Q: The target is biotin attachment protein: MAEYTVVLPQYGMGMQDGEIVRWLKQPGDVVNEGDTLVEVEAAKTTVEVPSPVSGTLTRIVAEVGETIDVRAPIAIIETA

The starting antibody Fv, numbered sequentially along each chain, is: VH: QVQLVQSGSELKKPGASVKVSCKASGYTSTNYNMHWVRQAPGQGLEWMGWIKVATGKPTYADDFKGRFVFSLDTSVSTAYLQISSLKAEDTAVYYCARDARRTQDIGYWGQGTLVTVSS VL: DIVMTQSPLSLPVTPGEPASISCKSSQSLLDNNGVITYLAWYLQKPGQSPQLLIYWESKRVSGVPDRFSGSGSGTDFTLKISRVEAEDVGVYYCKQSILPHAFGQGTKLEIK

In silico complex, binder last:
């Protein structure tokens, strides 16, 4: 078993952070690559963060209402 | 504020079992792992493994697969370490420790529980 | 498994002088994105539980004095104390957080 660190991607030039609005997955959920994990608000725009890999979401690092820097960890996915 | 309070010291004979408790308070999230760390007298820290609080799934370091069992009772926010078939070499201080959610490194430690195994 | 090798194992220092502790990993500690280095430093003061000082190679925990700094290059990592104080006495451990996790052997810092 390996752990994959999901980070907040940069969605636009000049984006420095984003606020976690809503998680669509919970710890224990099986996710496929491309599934939306979380909605993030950046610069008055809500963006969806897709899972970069398939596996099991085992940990939410960034909880709703927190502001997270670009490239900081937001979740952990356990892969085979 | 996060607090981890462990059960008191134990004196055991070889072949017995022990169950160390670690009661967590000061937060309600399950988005962390509870680590167990051993320190034999005069020795360094050994990572024994962890249990994922959100799923209840344990992971053990190789030297701790077998006689060592991690478990949870989420109704009382308590993690447990059970050691069966105790040996003299199991004499150590056992720490529970919670990682910090945002950093994923151990940010909070219990006070340690001394387990002494002697004839 | 990743082996962590600390040096020196014993470090006597004069108060006010700098101290430097080395830690080497047998493999990379970078996360899958090449962004986070999973290397931390802990201090265990005499008679106490360990405490986290530095995480992600170089990030200081809030409340840790700025005389403590962490750095690294590849698999070589360093904890520096710019001016050692009496309260800094204890055993310093590096730790890597790639499964399975591992501590270094520890460096006992003492005032001479």

Structures and binding effects alike are computed predictions, not measurements.

The first trial pairs heavy D99Y with light N33D. Heavy D99 salt-bridges target R59; light N33 hydrogen-bonds to target T5's backbone and touches V7. How does engagement change?

A: It is predicted to weaken greatly, with no reliable pose. Losing the bridge or adding the light-chain charge could be responsible.

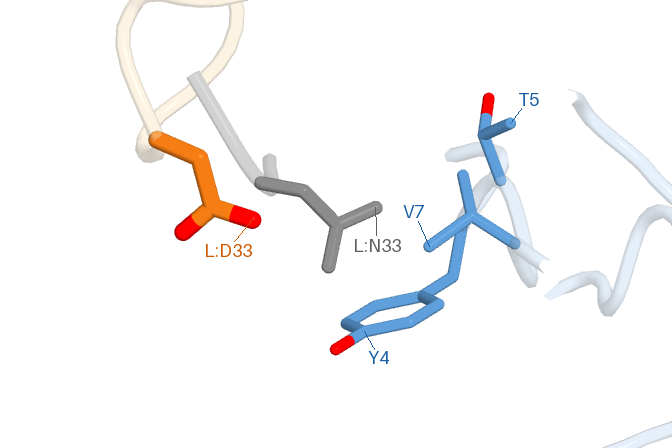
Light N33D overlaid on the earlier pose by target Y4, T5 and V7, with the old side chain gray, the new orange and the target blue. Dashes in these pictures mark polar contacts in a single prediction; some don't hold up in repeat predictions, and the text doesn't count them.

Q: Light D31 only grazes target T5. Does light D31S at least match the template, the best design so far?

A: No, it is predicted to fall far short. No dependable pose emerges, which so faint a contact doesn't explain.

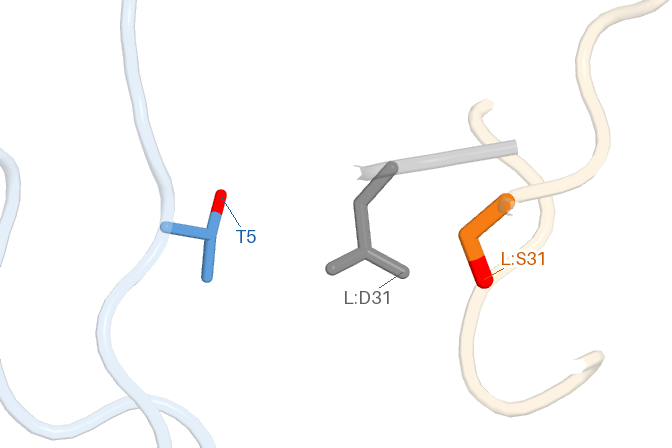
Light D31S overlaid on the earlier pose by target T5.

Q: Heavy T55, in CDR-H2, brushes target G28. Is heavy T55I a better binder?

A: Yes, much better by prediction, and it becomes the template. Isoleucine rests against target T56, T58 and E78; its larger, nonpolar side chain probably covers surface that threonine leaves exposed.

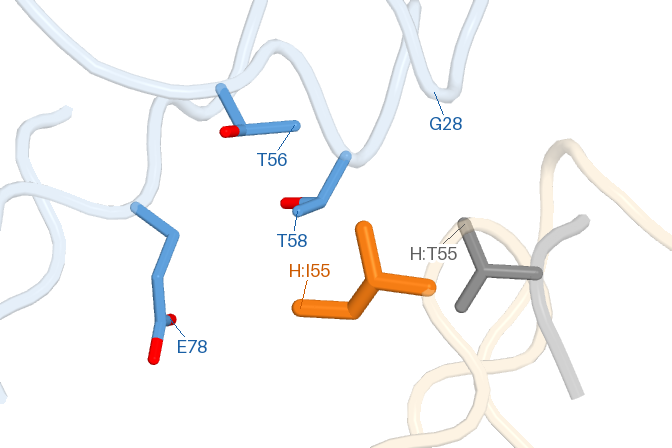
Heavy T55I with target G28, T56, T58 and E78.

Q: Heavy T103, in CDR-H3, hydrogen-bonds through its backbone to target R59. What is the expected effect of heavy T103V?

A: It is expected to diminish binding. The backbone bond survives, but heavy A54 and I55 lose touch with target T58. The missing hydroxyl may have helped shape the loop.

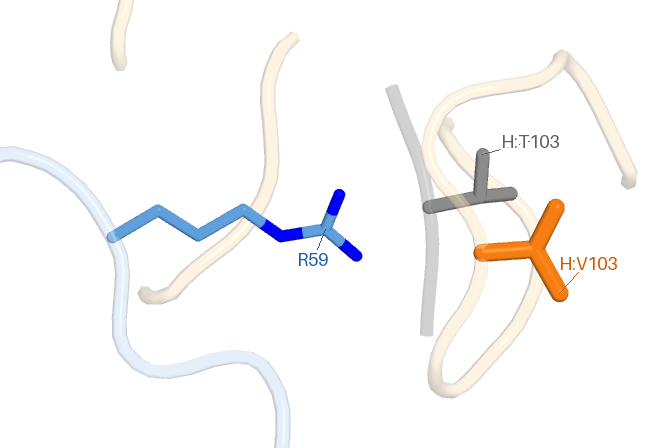
Heavy T103V with target R59.

Q: Heavy K52 salt-bridges target E3 and E78. What happens with heavy K52N?

A: Predicted binding gets weaker. The pose shifts, and asparagine hydrogen-bonds to target T58's backbone. In this template, that seems too little return for two salt bridges.

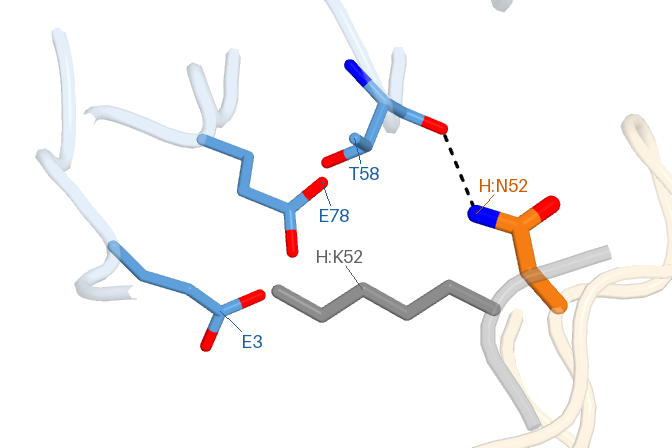
Heavy K52N with target E3, T58 and E78.

Q: Light W56 lies against target P73. Is light W56L a gain or a loss?

A: A large predicted loss, leaving no trustworthy pose. Proline stacks well on aromatic rings, and leucine probably cannot replace that broad face.

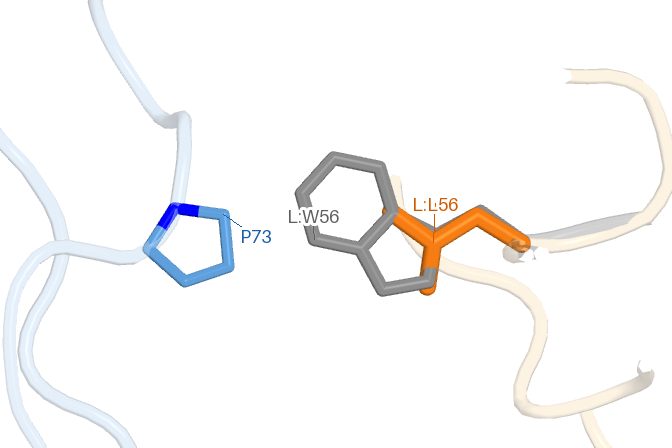
Light W56L overlaid on the earlier pose by target P73.

Q: Heavy Y32 leans on target R59. How does heavy Y32D affect engagement?

A: It weakens predicted engagement. Aspartate salt-bridges R59, but heavy K52 loses its bridge to target E78, and heavy N31 leaves target P27. The new charge pair may not repay that rearrangement.

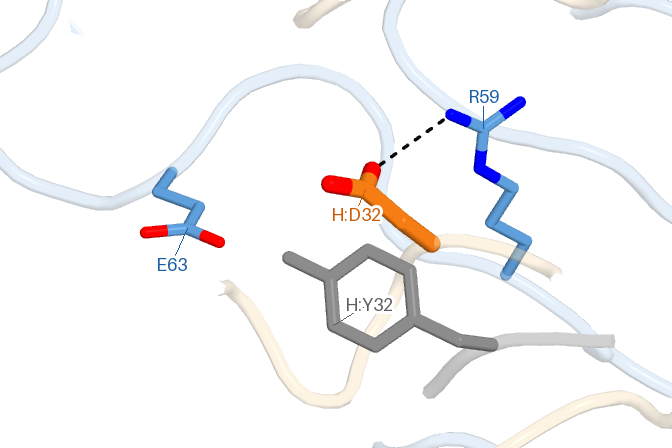
Heavy Y32D with target R59 and E63.

Q: Next come heavy Y32F and K52Y, at the positions touching target R59 and bridging target E3 and E78. Does this pair clear the bar?

A: No, it is predicted to miss widely. Phenylalanine hardly reaches R59. In a shifted pose, tyrosine meets target P27, T58 and R59 and hydrogen-bonds to I60's backbone. Lost bridges and added bulk may both hurt.

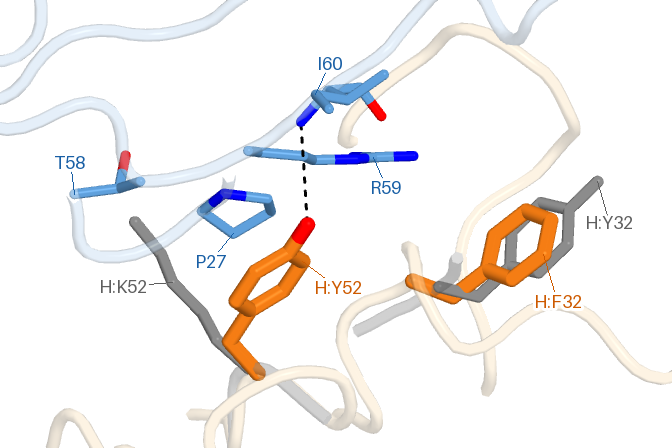
Heavy K52Y and Y32F with target P27, T58, R59 and I60, the old binder overlaid on the new pose.

Q: Heavy N33 skims target R59, which heavy D99 salt-bridges. Do heavy N33D and D99Y make a better binder?

A: No, a far poorer one by prediction. Tyrosine merely rests on R59. The new aspartate takes over the bridge but sits near target E3, where like charges probably repel. Both trials containing heavy D99Y fare badly, though neither isolates it.

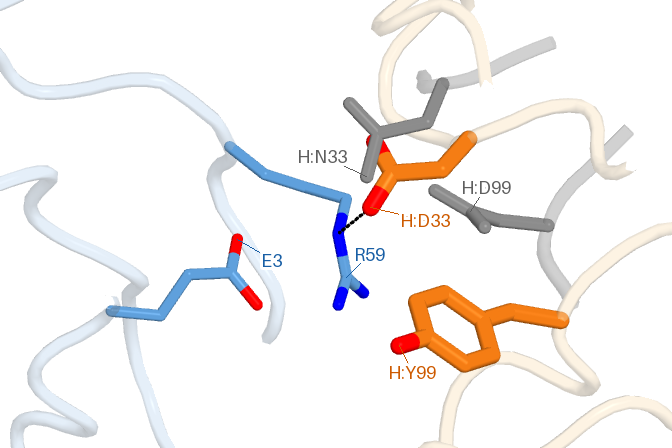
Heavy D99Y and N33D with target E3 and R59.

Q: Heavy N31 touches target P27 and hydrogen-bonds with R59 and I60; heavy R101 salt-bridges target E66 and bonds to R59 through its backbone. What should heavy N31Q with R101L do?

A: They are expected to diminish binding sharply. Glutamine keeps the hydrogen bonds but loses P27. Leucine contacts target V61 and E63 but cannot pair with E66, plausibly the greater cost.

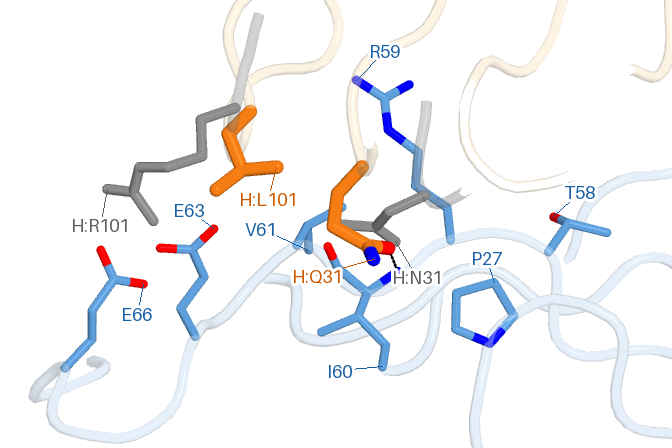
Heavy N31Q and R101L with target P27, T58, R59, I60, V61, E63 and E66.

Q: Back at heavy T103, with its backbone bond to target R59, what happens with heavy T103S?

A: Predicted binding is roughly unchanged, and the template stays. The bond persists. Serine keeps the hydroxyl that valine lacks, suggesting it matters more than threonine's methyl.

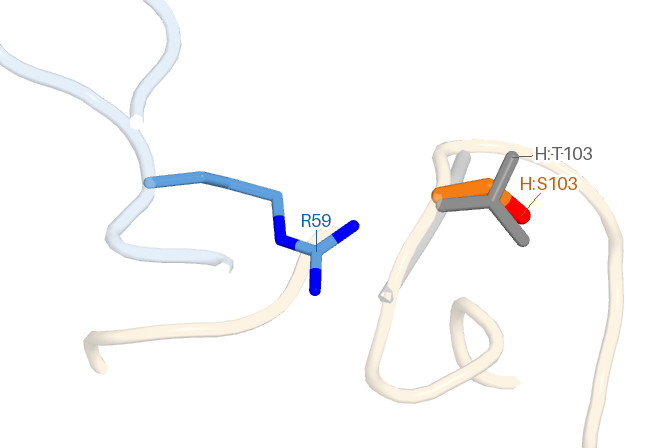
Heavy T103S with target R59.

Q: Heavy N31 contacts target P27, R59 and I60; heavy K57 touches target M1 and salt-bridges E78. Are heavy N31Y and K57L a gain or a loss?

A: A severe predicted loss. The pose moves, tyrosine lands on target T5, P73 and I76, and leucine finds no stable partner. The bulky ring, the lost bridge or both may displace the binder.

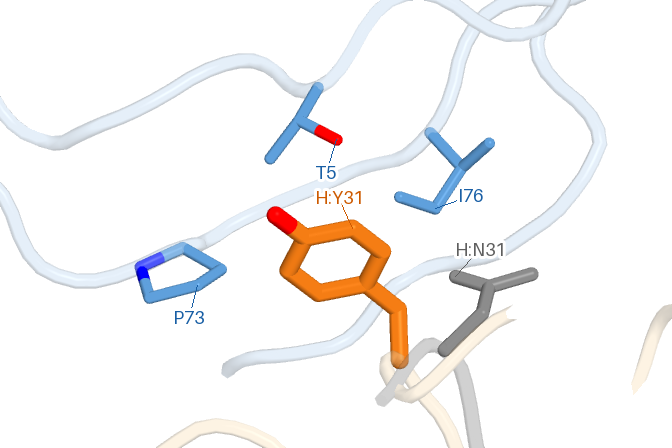
Heavy N31Y with target T5, P73 and I76, the old binder overlaid on the new pose.

Q: Heavy Y32 contacts target R59; heavy Q104 hydrogen-bonds to target E3 and touches I76. How do heavy Y32T and Q104L change engagement?

A: They strengthen predicted engagement, and both enter the template. Threonine scarcely touches R59, while leucine settles on target V61 and P73. That nonpolar match is a plausible reason, though neither change is tested alone. Heavy K52 also loses its bridge to target E78.

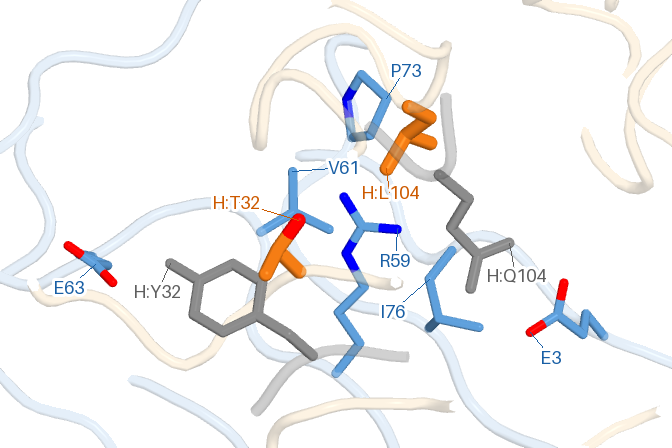
Heavy Q104L and Y32T with target E3, R59, V61, E63, P73 and I76.

Q: Heavy K52 now salt-bridges target E3 and hydrogen-bonds to T58. Does heavy K52N match this template?

A: Yes, it is predicted to surpass it and is carried forward. Asparagine again bonds to T58's backbone, while heavy I55 gains target G28 and heavy L104 gains target I76. With only one bridge to surrender, the shorter side chain may now pay off by allowing closer packing.

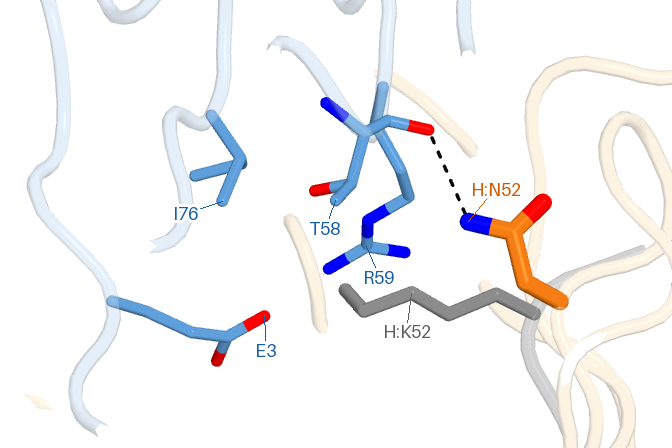
Heavy K52N with target E3, T58, R59 and I76.

Q: Heavy N52 holds that backbone bond, and heavy I55 covers target P27, G28 and T58. Do heavy N52K and I55L give a better binder?

A: No, a much poorer one by prediction. Lysine touches T58 without the bond, and leucine misses G28. Restoring lysine undoes the previous gain, and leucine's different branching may add to the cost.

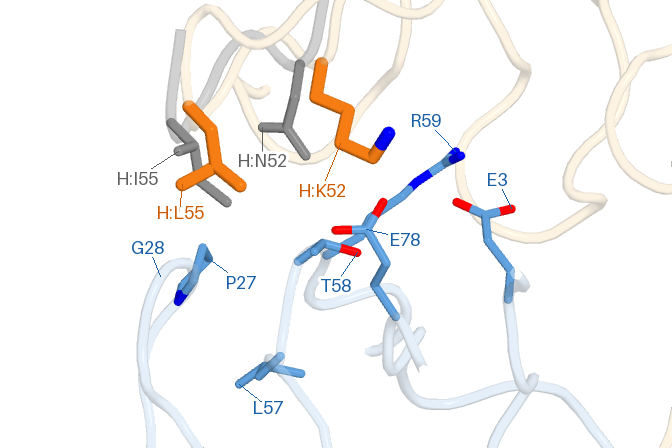
Heavy I55L and N52K with target E3, P27, G28, L57, T58, R59 and E78.

Q: Which design is best overall?

A: The one carrying heavy Y32T, K52N, T55I and Q104L, predicted to bind far better than the start: VH: QVQLVQSGSELKKPGASVKVSCKASGYTSTNTNMHWVRQAPGQGLEWMGWINVAIGKPTYADDFKGRFVFSLDTSVSTAYLQISSLKAEDTAVYYCARDARRTLDIGYWGQGTLVTVSS VL: DIVMTQSPLSLPVTPGEPASISCKSSQSLLDNNGVITYLAWYLQKPGQSPQLLIYWESKRVSGVPDRFSGSGSGTDFTLKISRVEAEDVGVYYCKQSILPHAFGQGTKLEIK

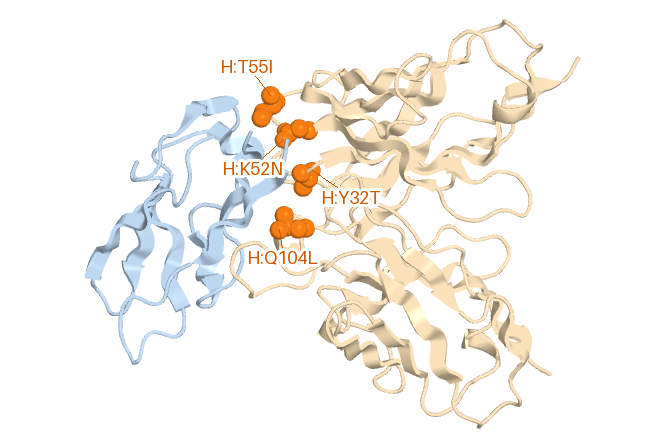
The final complex, with the target pale blue, the binder pale orange and changed side chains as orange spheres.

Q: What does this target want from a binder?

A: The predictions favor nonpolar packing alongside matched charges. Heavy I55 covers target P27, G28 and T58; heavy L104 meets target V61, P73 and I76; and aromatic light W56 rests on target P73. Heavy D99 pairs with target R59, heavy R101 and R102 with target E66, and heavy K57 with target E78, though no trial isolates those bridges.

They also favor small polar residues: asparagine at heavy 31 and light 33, a hydroxyl at heavy 103, and asparagine at heavy 52 once heavy T32 and L104 are present. They caution against replacing light D31 with serine or light W56 with leucine, and against aspartate at heavy 32. Less certainly, they disfavor bulky rings at heavy 31, 52 and 99, and negative charge near target E3.